# Engineering an antibody Fv against the chaperone NapD

The target was the chaperone NapD from Motilimonas: MSEVKEVHISSLVVYTSVEHVAAVAQAIEAMPEAEIYARDDQGKLVVVIENEGKKHILNTVETINQLDHVLNTSLVYHQVEELVSQCEEAQ

The starting Fv, numbered sequentially along each chain, was: VH: QVQLVQSGAEVKKPGSSVKVSCKASGGTFSNNAISWVRQAPGQGLEWMGGIIPFVDMTNYAQKFQGRVTITADESSAYMELSSLRSEDTAVYYCATNDGRVRSPALHYWGQGTLVTVSS VL: DIQMTQSPSTLSASVGDRVTITCRASQNIETKVAWYQQKPGKAPNLLIYKASNLHTGVPSRFSGSGSGTEFTLTISSLQPDDLATYYCQQDYYGSTFGQGTKVEVK

Folding the sequences together gives this model.
């Protein structure tokens, strides 16, 4: 029986102001588990978070929610992927 | 594995509008970013705009702001371009990312829809 | 909109040559760059995303590098199947394509 590990991939909407969106995006980009997926000109950021467990996802969401100038965060999508012994790439 | 199937070629008169559709075969757009990209004959790729339906976010290239409307439902995306001119003659592509990868890069492309604008 | 300036516009090379294509952004876009290959009459295919990540199924002779404003696509040993037009794309804010680089065989 192969050992199975999980990867959790979540999409989060981060609301901030037009004035602060660049600074908030920079702070999020400094987090290794997070990536800015999209941004608009209204202070909305779409953030993708990848971690090995649900608790780590929630911790990351809370860390982002506590950043200066973050008005609200909303978790909008969650996917769990299983890693097999030779996961990763095609050769 | 998503296949994108676009509506058929169209011939339009100057001043009219065109609406091109893009359907996800064997899936939905509920967790994807969808872009519309055009290519005039002999020219390069030109991004027109995109939509991320699950967060209600739409961005347009400045050149097309005011003339383009991009919408989507669960399995289809639409691009409408108004006030057509002859220079709008192009192949129009829809394209999406792979929602399982941390990137909005365009992993899947439709077959393209030729829109010809002539009088 | 963020400008993406691609060079060269046309590149002639022999099979086996190392080929380098450069893309410059008008502002810092971090690593938010993708590279595409397009053959005549076909839709583009993704090669590289996030500046340096090789898309699944793309031959390992393709690689990408760069951050900030300067980005490079490299083909380590040109093959006949690599004759195509190549585009960079920023996806930092909205999106913008470079004007393309046509790779031809000498």
């Amino acid at each position: 029986m192969s050992e199975v590990k999980e990867v959790h991939i979540s999409s989060l909407v981060v609301y901030t102001s037009v004035e602060h969106v660049a600074a908030v995006a920079q702070a999020i980009e400094a987090m290794p588990e997070a990536e800015i997926y999209a941004r608009d000109d209204q202070g909305k950021l779409v953030v993708v978070i990848e971690n090995e467990g649900k608790k780590h996802i929630l911790n990351t969401v809370e860390t982002i929610n506590q950043l200066d100038h973050v008005l609200n965060t909303s978790l909008v999508y969650h996917q769990v992927e299983e890693l097999v012994s030779q996961c990763e790439e095609a050769q | 594995q998503v296949q994108l199937v676009q509506s058929g070629a169209e011939v339009k008169k100057p001043g009219s509008s065109v609406k091109v559709s893009c359907k996800a075969s064997g899936g939905t757009f509920s967790n994807n970013a969808i872009s519309w990209v055009r290519q005039a004959p002999g020219q390069g790729l030109e991004w027109m705009g995109g939509i991320i339906p699950f967060v209600d976010m739409t961005n347009y290239a400045q050149k097309f702001q005011g003339r383009v409307t991009i919408t989507a439902d669960e399995s289809s995306a639409y691009m409408e371009l108004s006030s057509l001119r002859s220079e709008d003659t192009a192949v129009y592509y829809c394209a999406t990312n792979d929602g399982r990868v941390r990137s909005p890069a365009l992993h899947y492309w439709g077959q393209g829809t030729l829109v010809t604008v002539s009088s | 909109d963020i400008q993406m300036t691609q060079s060269p516009s046309t590149l002639s090379a022999s099979v086996g040559d190392r080929v380098t294509i450069t893309c410059r952004a008008s502002q810092n876009i971090e690593t938010k760059v993708a590279w595409y290959q397009q053959k005549p009459g076909k839709a583009p295919n993704l090669l590289i995303y996030k500046a340096s990540n090789l898309h699944t199924g793309v031959p390992s002779r393709f690689s990408g590098s760069g951050s900030g404003t300067e980005f490079t696509l490299t083909i380590s040993s040109l093959q006949p199947d690599d004759l195509a037009t190549y585009y960079c794309q920023q996806d930092y804010y909205g999106s913008t394509f470079g004007q393309g680089t046509k790779v031809e065989v000498k």

All structures and binding outcomes here were computed, and none was measured experimentally.

## The heavy-chain CDR3 and the light-chain loops

The first design changed heavy-chain asparagine 97 to tyrosine. Asn97 had hydrogen-bonded to target Tyr37 and packed against it. The replacement was predicted to impair binding severely and was discarded. No reliable model of the complex emerged, but a large ring probably could not fit where the small polar side chain had sat.

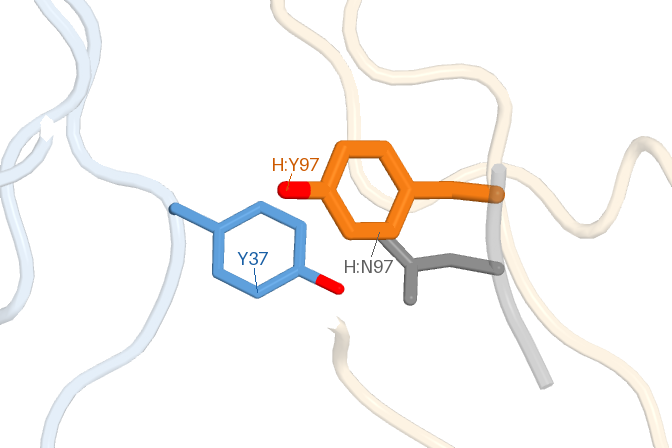
Heavy-chain asparagine 97 to tyrosine beside target Tyr37, with the old side chain gray, the new one orange and the target blue. In every panel, a dashed line is a polar contact in that particular model; the text follows the consensus of the predictions, so the two can differ.

The next design changed light-chain glutamate 30 to glutamine, tyrosine 92 to leucine and tyrosine 93 to leucine. Glu30 had lain against the like-charged target Glu29, Tyr92 had hydrogen-bonded to target Arg39, and Tyr93 had rested on target Arg39 and Asp40. Predicted affinity decreased, and the starting Fv remained the running best. The binding geometry was uncertain, but disturbing the contacts around Arg39 may have outweighed any relief from charge repulsion.

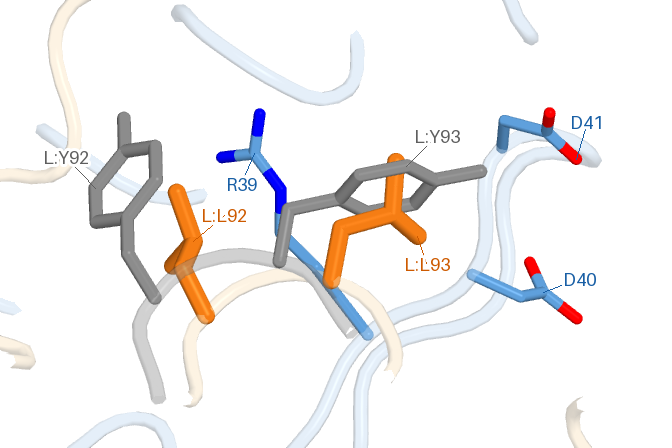
Light-chain tyrosines 92 and 93 to leucine, near target Arg39, Asp40 and Asp41.

Light-chain tyrosine 93 to leucine was then combined with heavy-chain glycine 99 to proline and serine 103 to threonine. Gly99 had only grazed target Gln79, and Ser103 target Tyr37. The result was a large predicted loss, with no dependable placement of the antibody. Proline may have distorted the loop, although its effect was not isolated.

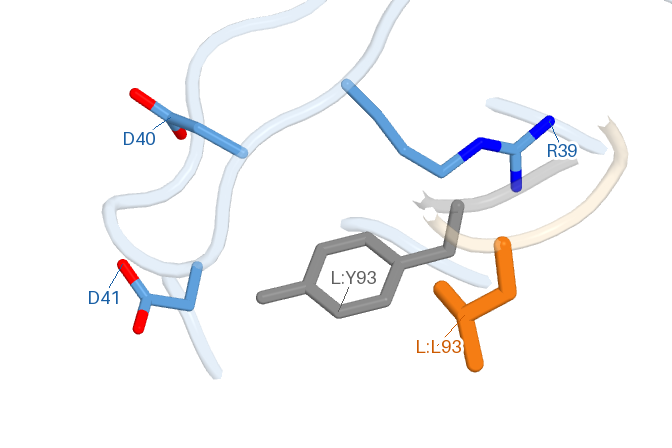
Light-chain tyrosine 93 to leucine, overlaid on the earlier pose beside target Arg39, Asp40 and Asp41.

Another design changed only heavy-chain glycine 99 to aspartate, at the same glancing contact with target Gln79. It was predicted to destabilize the complex greatly and gave no trustworthy structure. Both replacements of Gly99 were consistent with a loop that needed glycine's small size or backbone freedom.

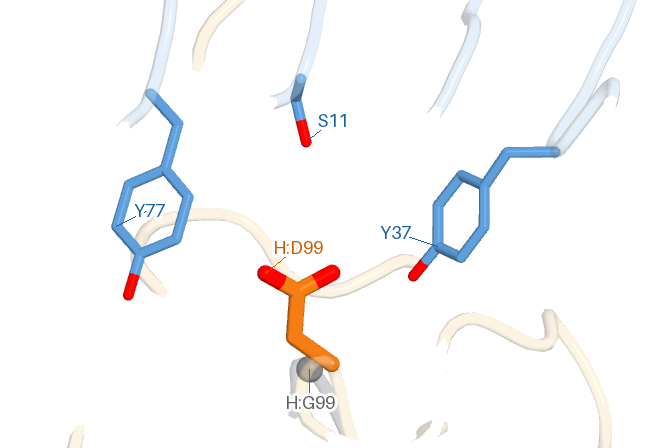
Heavy-chain glycine 99 to aspartate, overlaid on the earlier pose with target Ser11, Tyr37 and Tyr77.

Next came light-chain lysine 32 to threonine, tyrosine 92 to phenylalanine and tyrosine 93 to proline. Lys32 had formed salt bridges with target Glu29 and Glu35 and a hydrogen bond to the backbone of target Ile36, while both tyrosines had contacted target Arg39. The combination was expected to hurt badly. Its contacts could not be assigned, but removing a charge and a hydroxyl while constraining the backbone offered several possible causes.

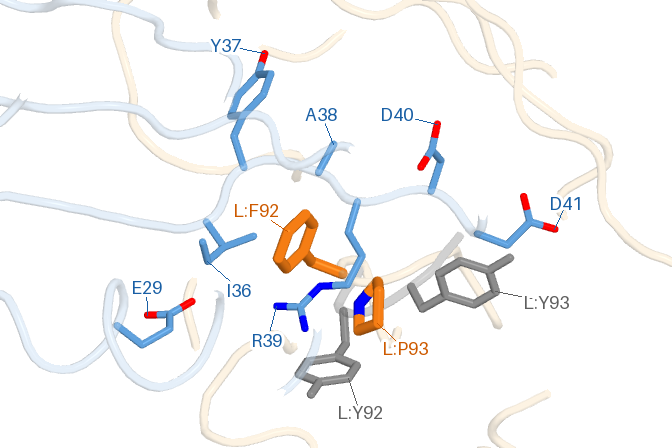
Light-chain tyrosine 92 to phenylalanine and tyrosine 93 to proline, overlaid on the earlier pose near target Ile36 through Asp41.

## Around target Glu35, Glu50 and Ala38

Light-chain lysine 50 to phenylalanine altered a residue that had just reached target Glu35. Predicted affinity was essentially unchanged, so the starting Fv was retained. The ring packed against Glu35. Elsewhere, heavy-chain Ala33 gained a hydrogen bond to target Tyr37 and heavy-chain Asn59 lost one to target Arg39, perhaps an even trade.

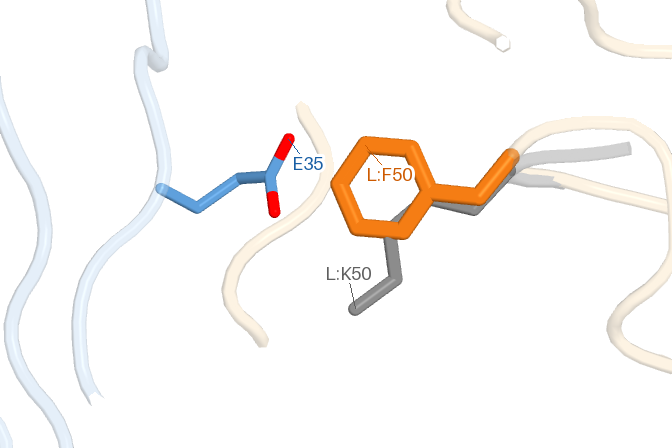
Light-chain lysine 50 to phenylalanine beside target Glu35.

The following design changed heavy-chain arginine 102 to histidine. On the target, Arg102 had formed a salt bridge with Glu35, hydrogen-bonded to the Glu33 backbone and lain across Val48 and Glu50. The replacement was predicted to improve binding, and this design became the running best. His102 packed against target Glu35, Val48 and Glu50 and hydrogen-bonded to Glu50. A compact polar ring apparently suited this patch better than a long, flexible cation, despite the surrounding acids.

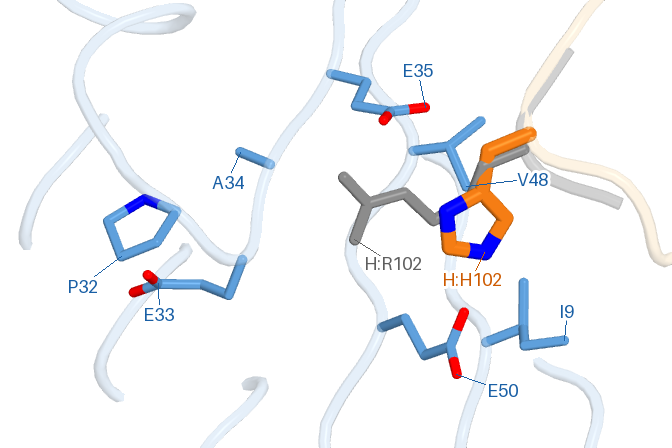
Heavy-chain arginine 102 to histidine among target Glu33, Glu35, Val48 and Glu50.

Onto this design went heavy-chain proline 104 to leucine and light-chain glycine 94 to tyrosine. Pro104 had rested on target Tyr37, whereas Gly94 had made no lasting contact. Predicted affinity increased, and both replacements were carried forward. Leu104 reached target Ala38 as well as Tyr37, and Tyr94 packed against target Asp40 and hydrogen-bonded to Asp41. Either extension of the interface could have supplied the gain.

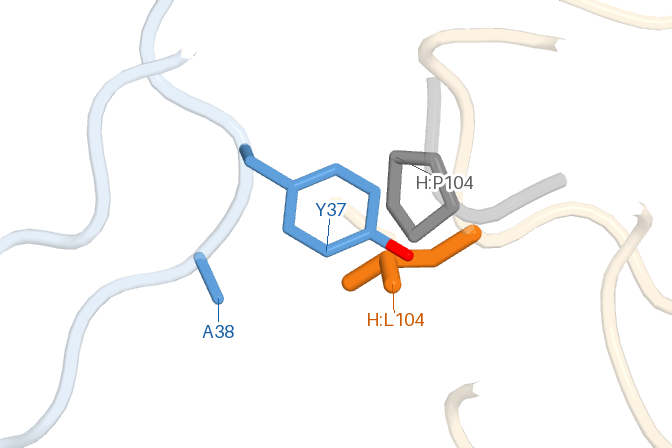
Heavy-chain proline 104 to leucine beside target Tyr37 and Ala38.

Two reversions followed, heavy-chain histidine 102 to arginine and leucine 104 to proline. In the running best, His102 had contacted target Val48 and Glu50, and Leu104 target Tyr37 and Ala38. The pair brought a predicted loss and was dropped. Arg102 formed a salt bridge with Glu50, but Pro104 scarcely met Tyr37, and light-chain Tyr92 lost a hydrogen bond to target Arg39. Either reversion might have loosened the fit.

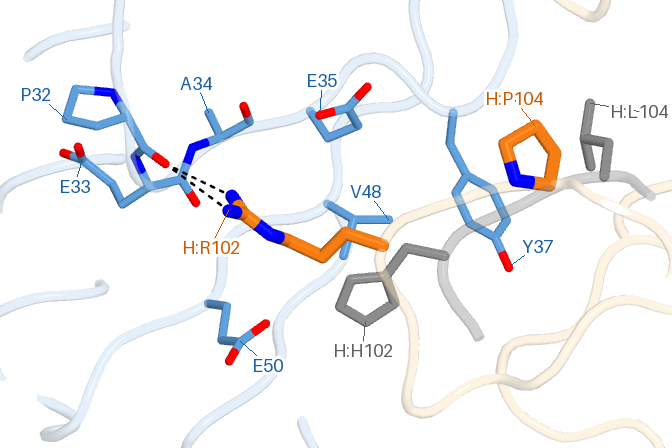
Heavy-chain histidine 102 to arginine and leucine 104 to proline, with target Glu33, Glu35, Tyr37, Val48 and Glu50.

Heavy-chain histidine 102 to arginine was also made alone, removing the ring that had hydrogen-bonded to target Glu50. This was predicted to impair binding, so His102 stayed. Arginine formed salt bridges with both target Glu35 and Glu50, which perhaps did not repay the cost of ordering and desolvating its long side chain.

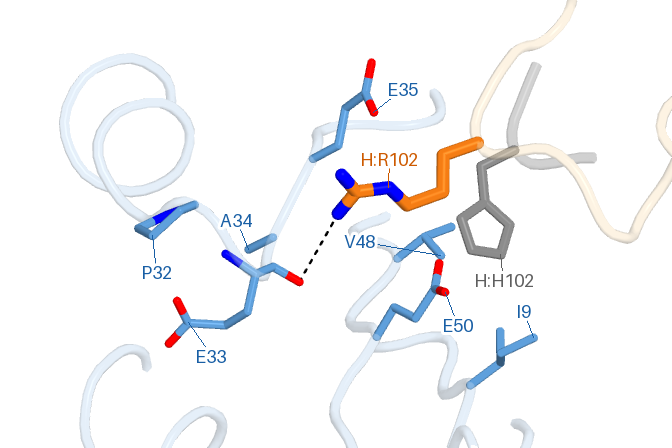
Heavy-chain histidine 102 to arginine among target Glu33, Glu35, Val48 and Glu50.

Heavy-chain arginine 100 to lysine was paired with light-chain lysine 50 to tyrosine. Arg100 had by then only brushed target Glu81, while Lys50 had held a salt bridge to target Glu35. Binding was predicted to stay about the same, and neither replacement was kept. Lys100 made no steady contact, whereas Tyr50 packed against Glu35 and hydrogen-bonded to it, plausibly standing in for the salt bridge.

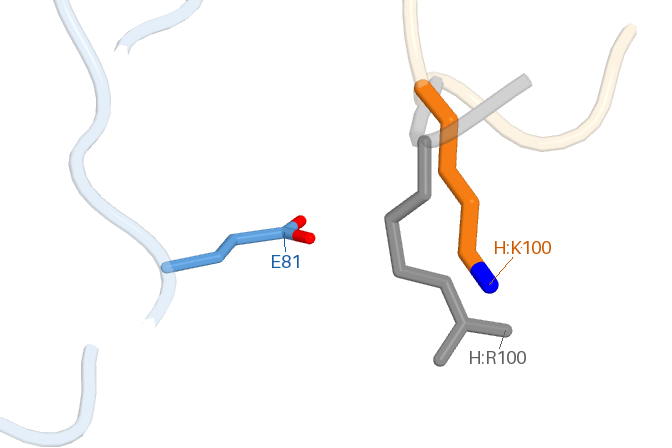
Heavy-chain arginine 100 to lysine near target Glu81.

## The target's Arg39 region and the neighboring sheet

The next design changed light-chain lysine 32 to phenylalanine, aspartate 91 to tyrosine and tyrosine 93 to leucine. Lys32 had hydrogen-bonded to the backbone of target Ile36, Asp91 had lacked a stable contact, and Tyr93 had covered target Arg39 and Asp40. Together they were predicted to stabilize the complex, and all three entered the running best. Leu93 spanned target Arg39, Asp40 and Asp41, and light-chain Tyr94 engaged Asp41 more fully. Phe32 touched the target only lightly and Tyr91 made no steady contact. A closer fit around Asp41 may have helped, but Leu93 could not be credited alone, having also appeared in two designs with predicted losses.

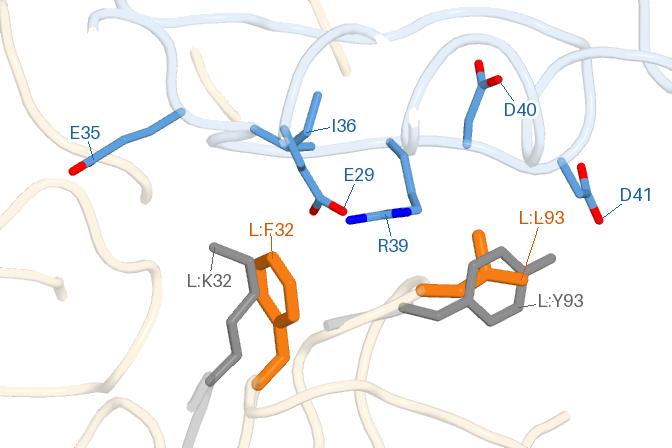
Light-chain tyrosine 93 to leucine and lysine 32 to phenylalanine, with target Glu29, Ile36, Arg39, Asp40 and Asp41.

Heavy-chain arginine 100 to lysine was then joined by heavy-chain leucine 104 to histidine. Arg100 had skimmed target Glu81 and Glu82, and Leu104 had packed against target Tyr37 and Ala38. Predicted affinity decreased. His104 kept the Tyr37 contact but lost Ala38. Since Lys100 had been tolerated in another combination, the polar ring at 104 was the likelier cause.

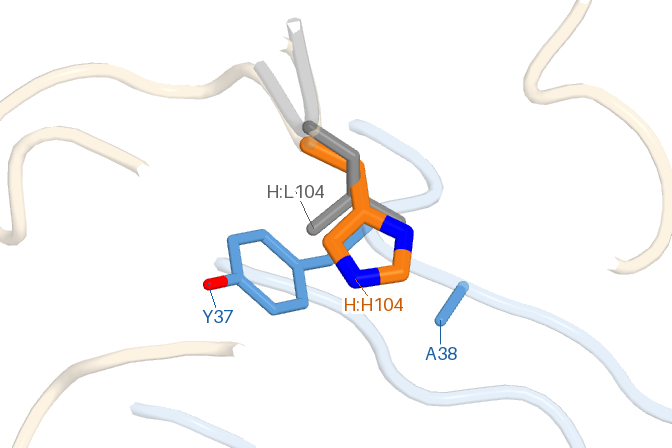
Heavy-chain leucine 104 to histidine beside target Tyr37 and Ala38.

Another design changed heavy-chain arginine 100 to serine, histidine 102 to arginine and serine 103 to threonine. His102 had hydrogen-bonded to target Glu35 and Glu50, while the other two had made only marginal contacts. No appreciable change in binding was predicted, and the running best stood. Ser100 had no lasting partner, Thr103 grazed target Tyr37, and Arg102 met target Ile9 and formed a salt bridge with Glu50. These contacts did not explain why arginine was tolerated here.

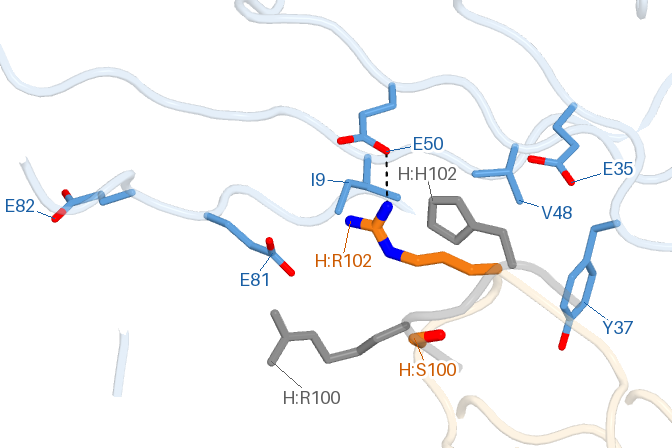
Heavy-chain histidine 102 to arginine and arginine 100 to serine, with target Ile9, Glu35, Glu50, Glu81 and Glu82.

Heavy-chain asparagine 31 to glutamine was combined with light-chain tyrosine 92 to glutamate. Asn31 had lightly touched target Tyr37, Tyr77 and Gln79. Tyr92 had held target Arg39 through packing and through backbone and side-chain hydrogen bonds. A large predicted loss followed, although Gln31 hydrogen-bonded to Tyr77 and Glu92 formed a salt bridge with Arg39. A charge pair was probably a poor substitute for tyrosine's broader grip, though Gln31 may have contributed.

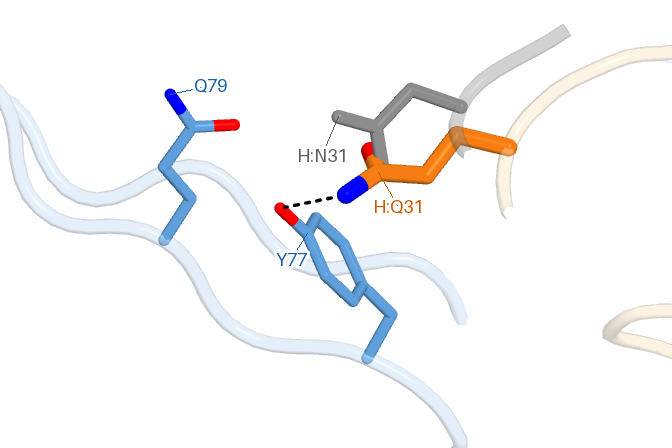
Heavy-chain asparagine 31 to glutamine near target Tyr77 and Gln79.

Heavy-chain histidine 102 to alanine came next, with light-chain glutamate 30 to histidine and tyrosine 92 to glutamine. On the target, His102 had engaged Glu35, Val48 and Glu50, Glu30 had sat near Glu29, and Tyr92 had held Arg39. The design was predicted to destabilize the complex severely. No convincing bound arrangement was found, possibly because rings were removed from two separate contact patches at once.

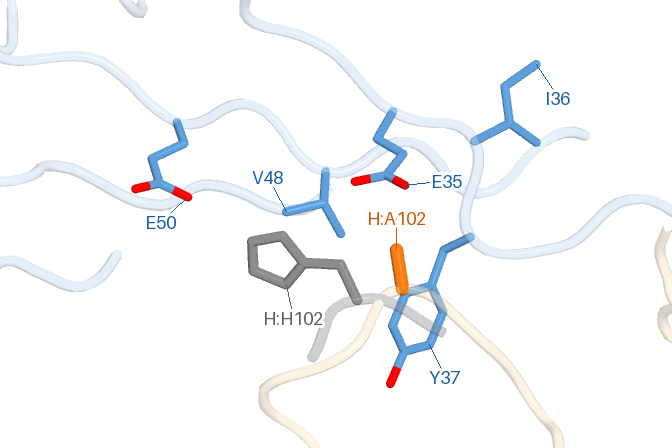
Heavy-chain histidine 102 to alanine among target Glu35, Val48 and Glu50.

## Around target Tyr37 and Ser11

The following design changed heavy-chain asparagine 32 to arginine, asparagine 97 to aspartate and serine 103 to threonine. Asn32 had made no persistent contact, Asn97 had hydrogen-bonded to target Tyr37, and Ser103 had brushed the same residue. The result was a predicted gain, and all three were carried forward. Asp97 kept the hydrogen bond and packed against Tyr37, which also gained a bond to the backbone of heavy-chain Ala33. Arg32 and Thr103 only grazed it. The group may have seated Tyr37 better, with aspartate preserving asparagine's size as tyrosine had not.

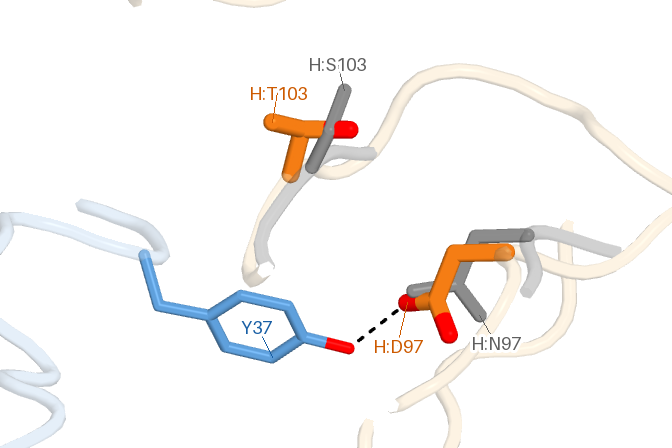
Heavy-chain asparagine 97 to aspartate and serine 103 to threonine around target Tyr37.

Heavy-chain phenylalanine 54 to tyrosine and threonine 103 to valine were then combined with light-chain glutamate 30 to tyrosine. On the target, Phe54 had packed against Ser11, Tyr37 and Tyr77, Thr103 had skimmed Tyr37, and Glu30 had remained near Glu29. The set was expected to hurt and was not kept. Tyr54 hydrogen-bonded to Ser11 but no longer packed against Tyr37, while Val103 grazed Tyr37 and Tyr30 grazed target Gln26. Heavy-chain Arg100 also lost its salt bridge to target Glu81. These losses may have outweighed the new bond.

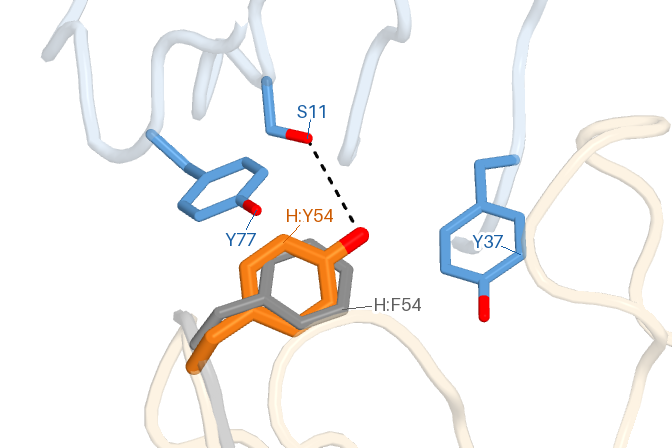
Heavy-chain phenylalanine 54 to tyrosine beside target Ser11, Tyr37 and Tyr77.

## The whole interface

The best design overall carried heavy-chain Arg32, Asp97, His102, Thr103 and Leu104, with light-chain Phe32, Tyr91, Leu93 and Tyr94. Its interface was modelled with confidence, and it represented a large predicted gain over the starting Fv.

Its sequence was: VH: QVQLVQSGAEVKKPGSSVKVSCKASGGTFSNRAISWVRQAPGQGLEWMGGIIPFVDMTNYAQKFQGRVTITADESSAYMELSSLRSEDTAVYYCATDDGRVHTLALHYWGQGTLVTVSS VL: DIQMTQSPSTLSASVGDRVTITCRASQNIETFVAWYQQKPGKAPNLLIYKASNLHTGVPSRFSGSGSGTEFTLTISSLQPDDLATYYCQQYYLYSTFGQGTKVEVK

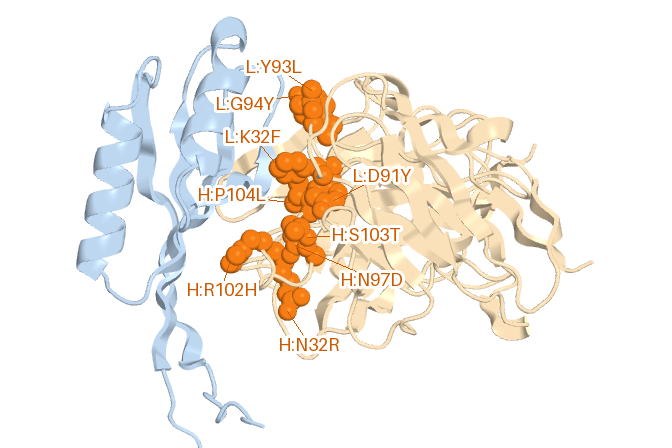
The final complex, with the target pale blue, the Fv pale orange and the side chains that differ from the start as orange spheres.

The predictions favored a binder that surrounded target Tyr37, using a small hydrogen-bonding side chain at heavy-chain 97 and nonpolar ones at heavy-chain 52, 54 and 104. Beside these, heavy-chain Val55 covered target Val13, Val46 and Val76. At target Glu35, Val48 and Glu50, they favored histidine at heavy-chain 102, the only replacement with a predicted gain in isolation. Along target Arg39 to Asp41, they favored light-chain Tyr92 and Tyr94, which both packed and hydrogen-bonded, with leucine accommodated between them.

The predictions disfavored bulk at heavy-chain 97 and the tested replacements of heavy-chain Gly99. On the weaker evidence of combined replacements, they also disfavored losing light-chain Tyr92 or making heavy-chain 54 or 104 more polar. Although the target surface was rich in acidic residues, added salt bridges did not reliably increase predicted affinity, and close packing with well-placed hydrogen bonds appeared to matter more.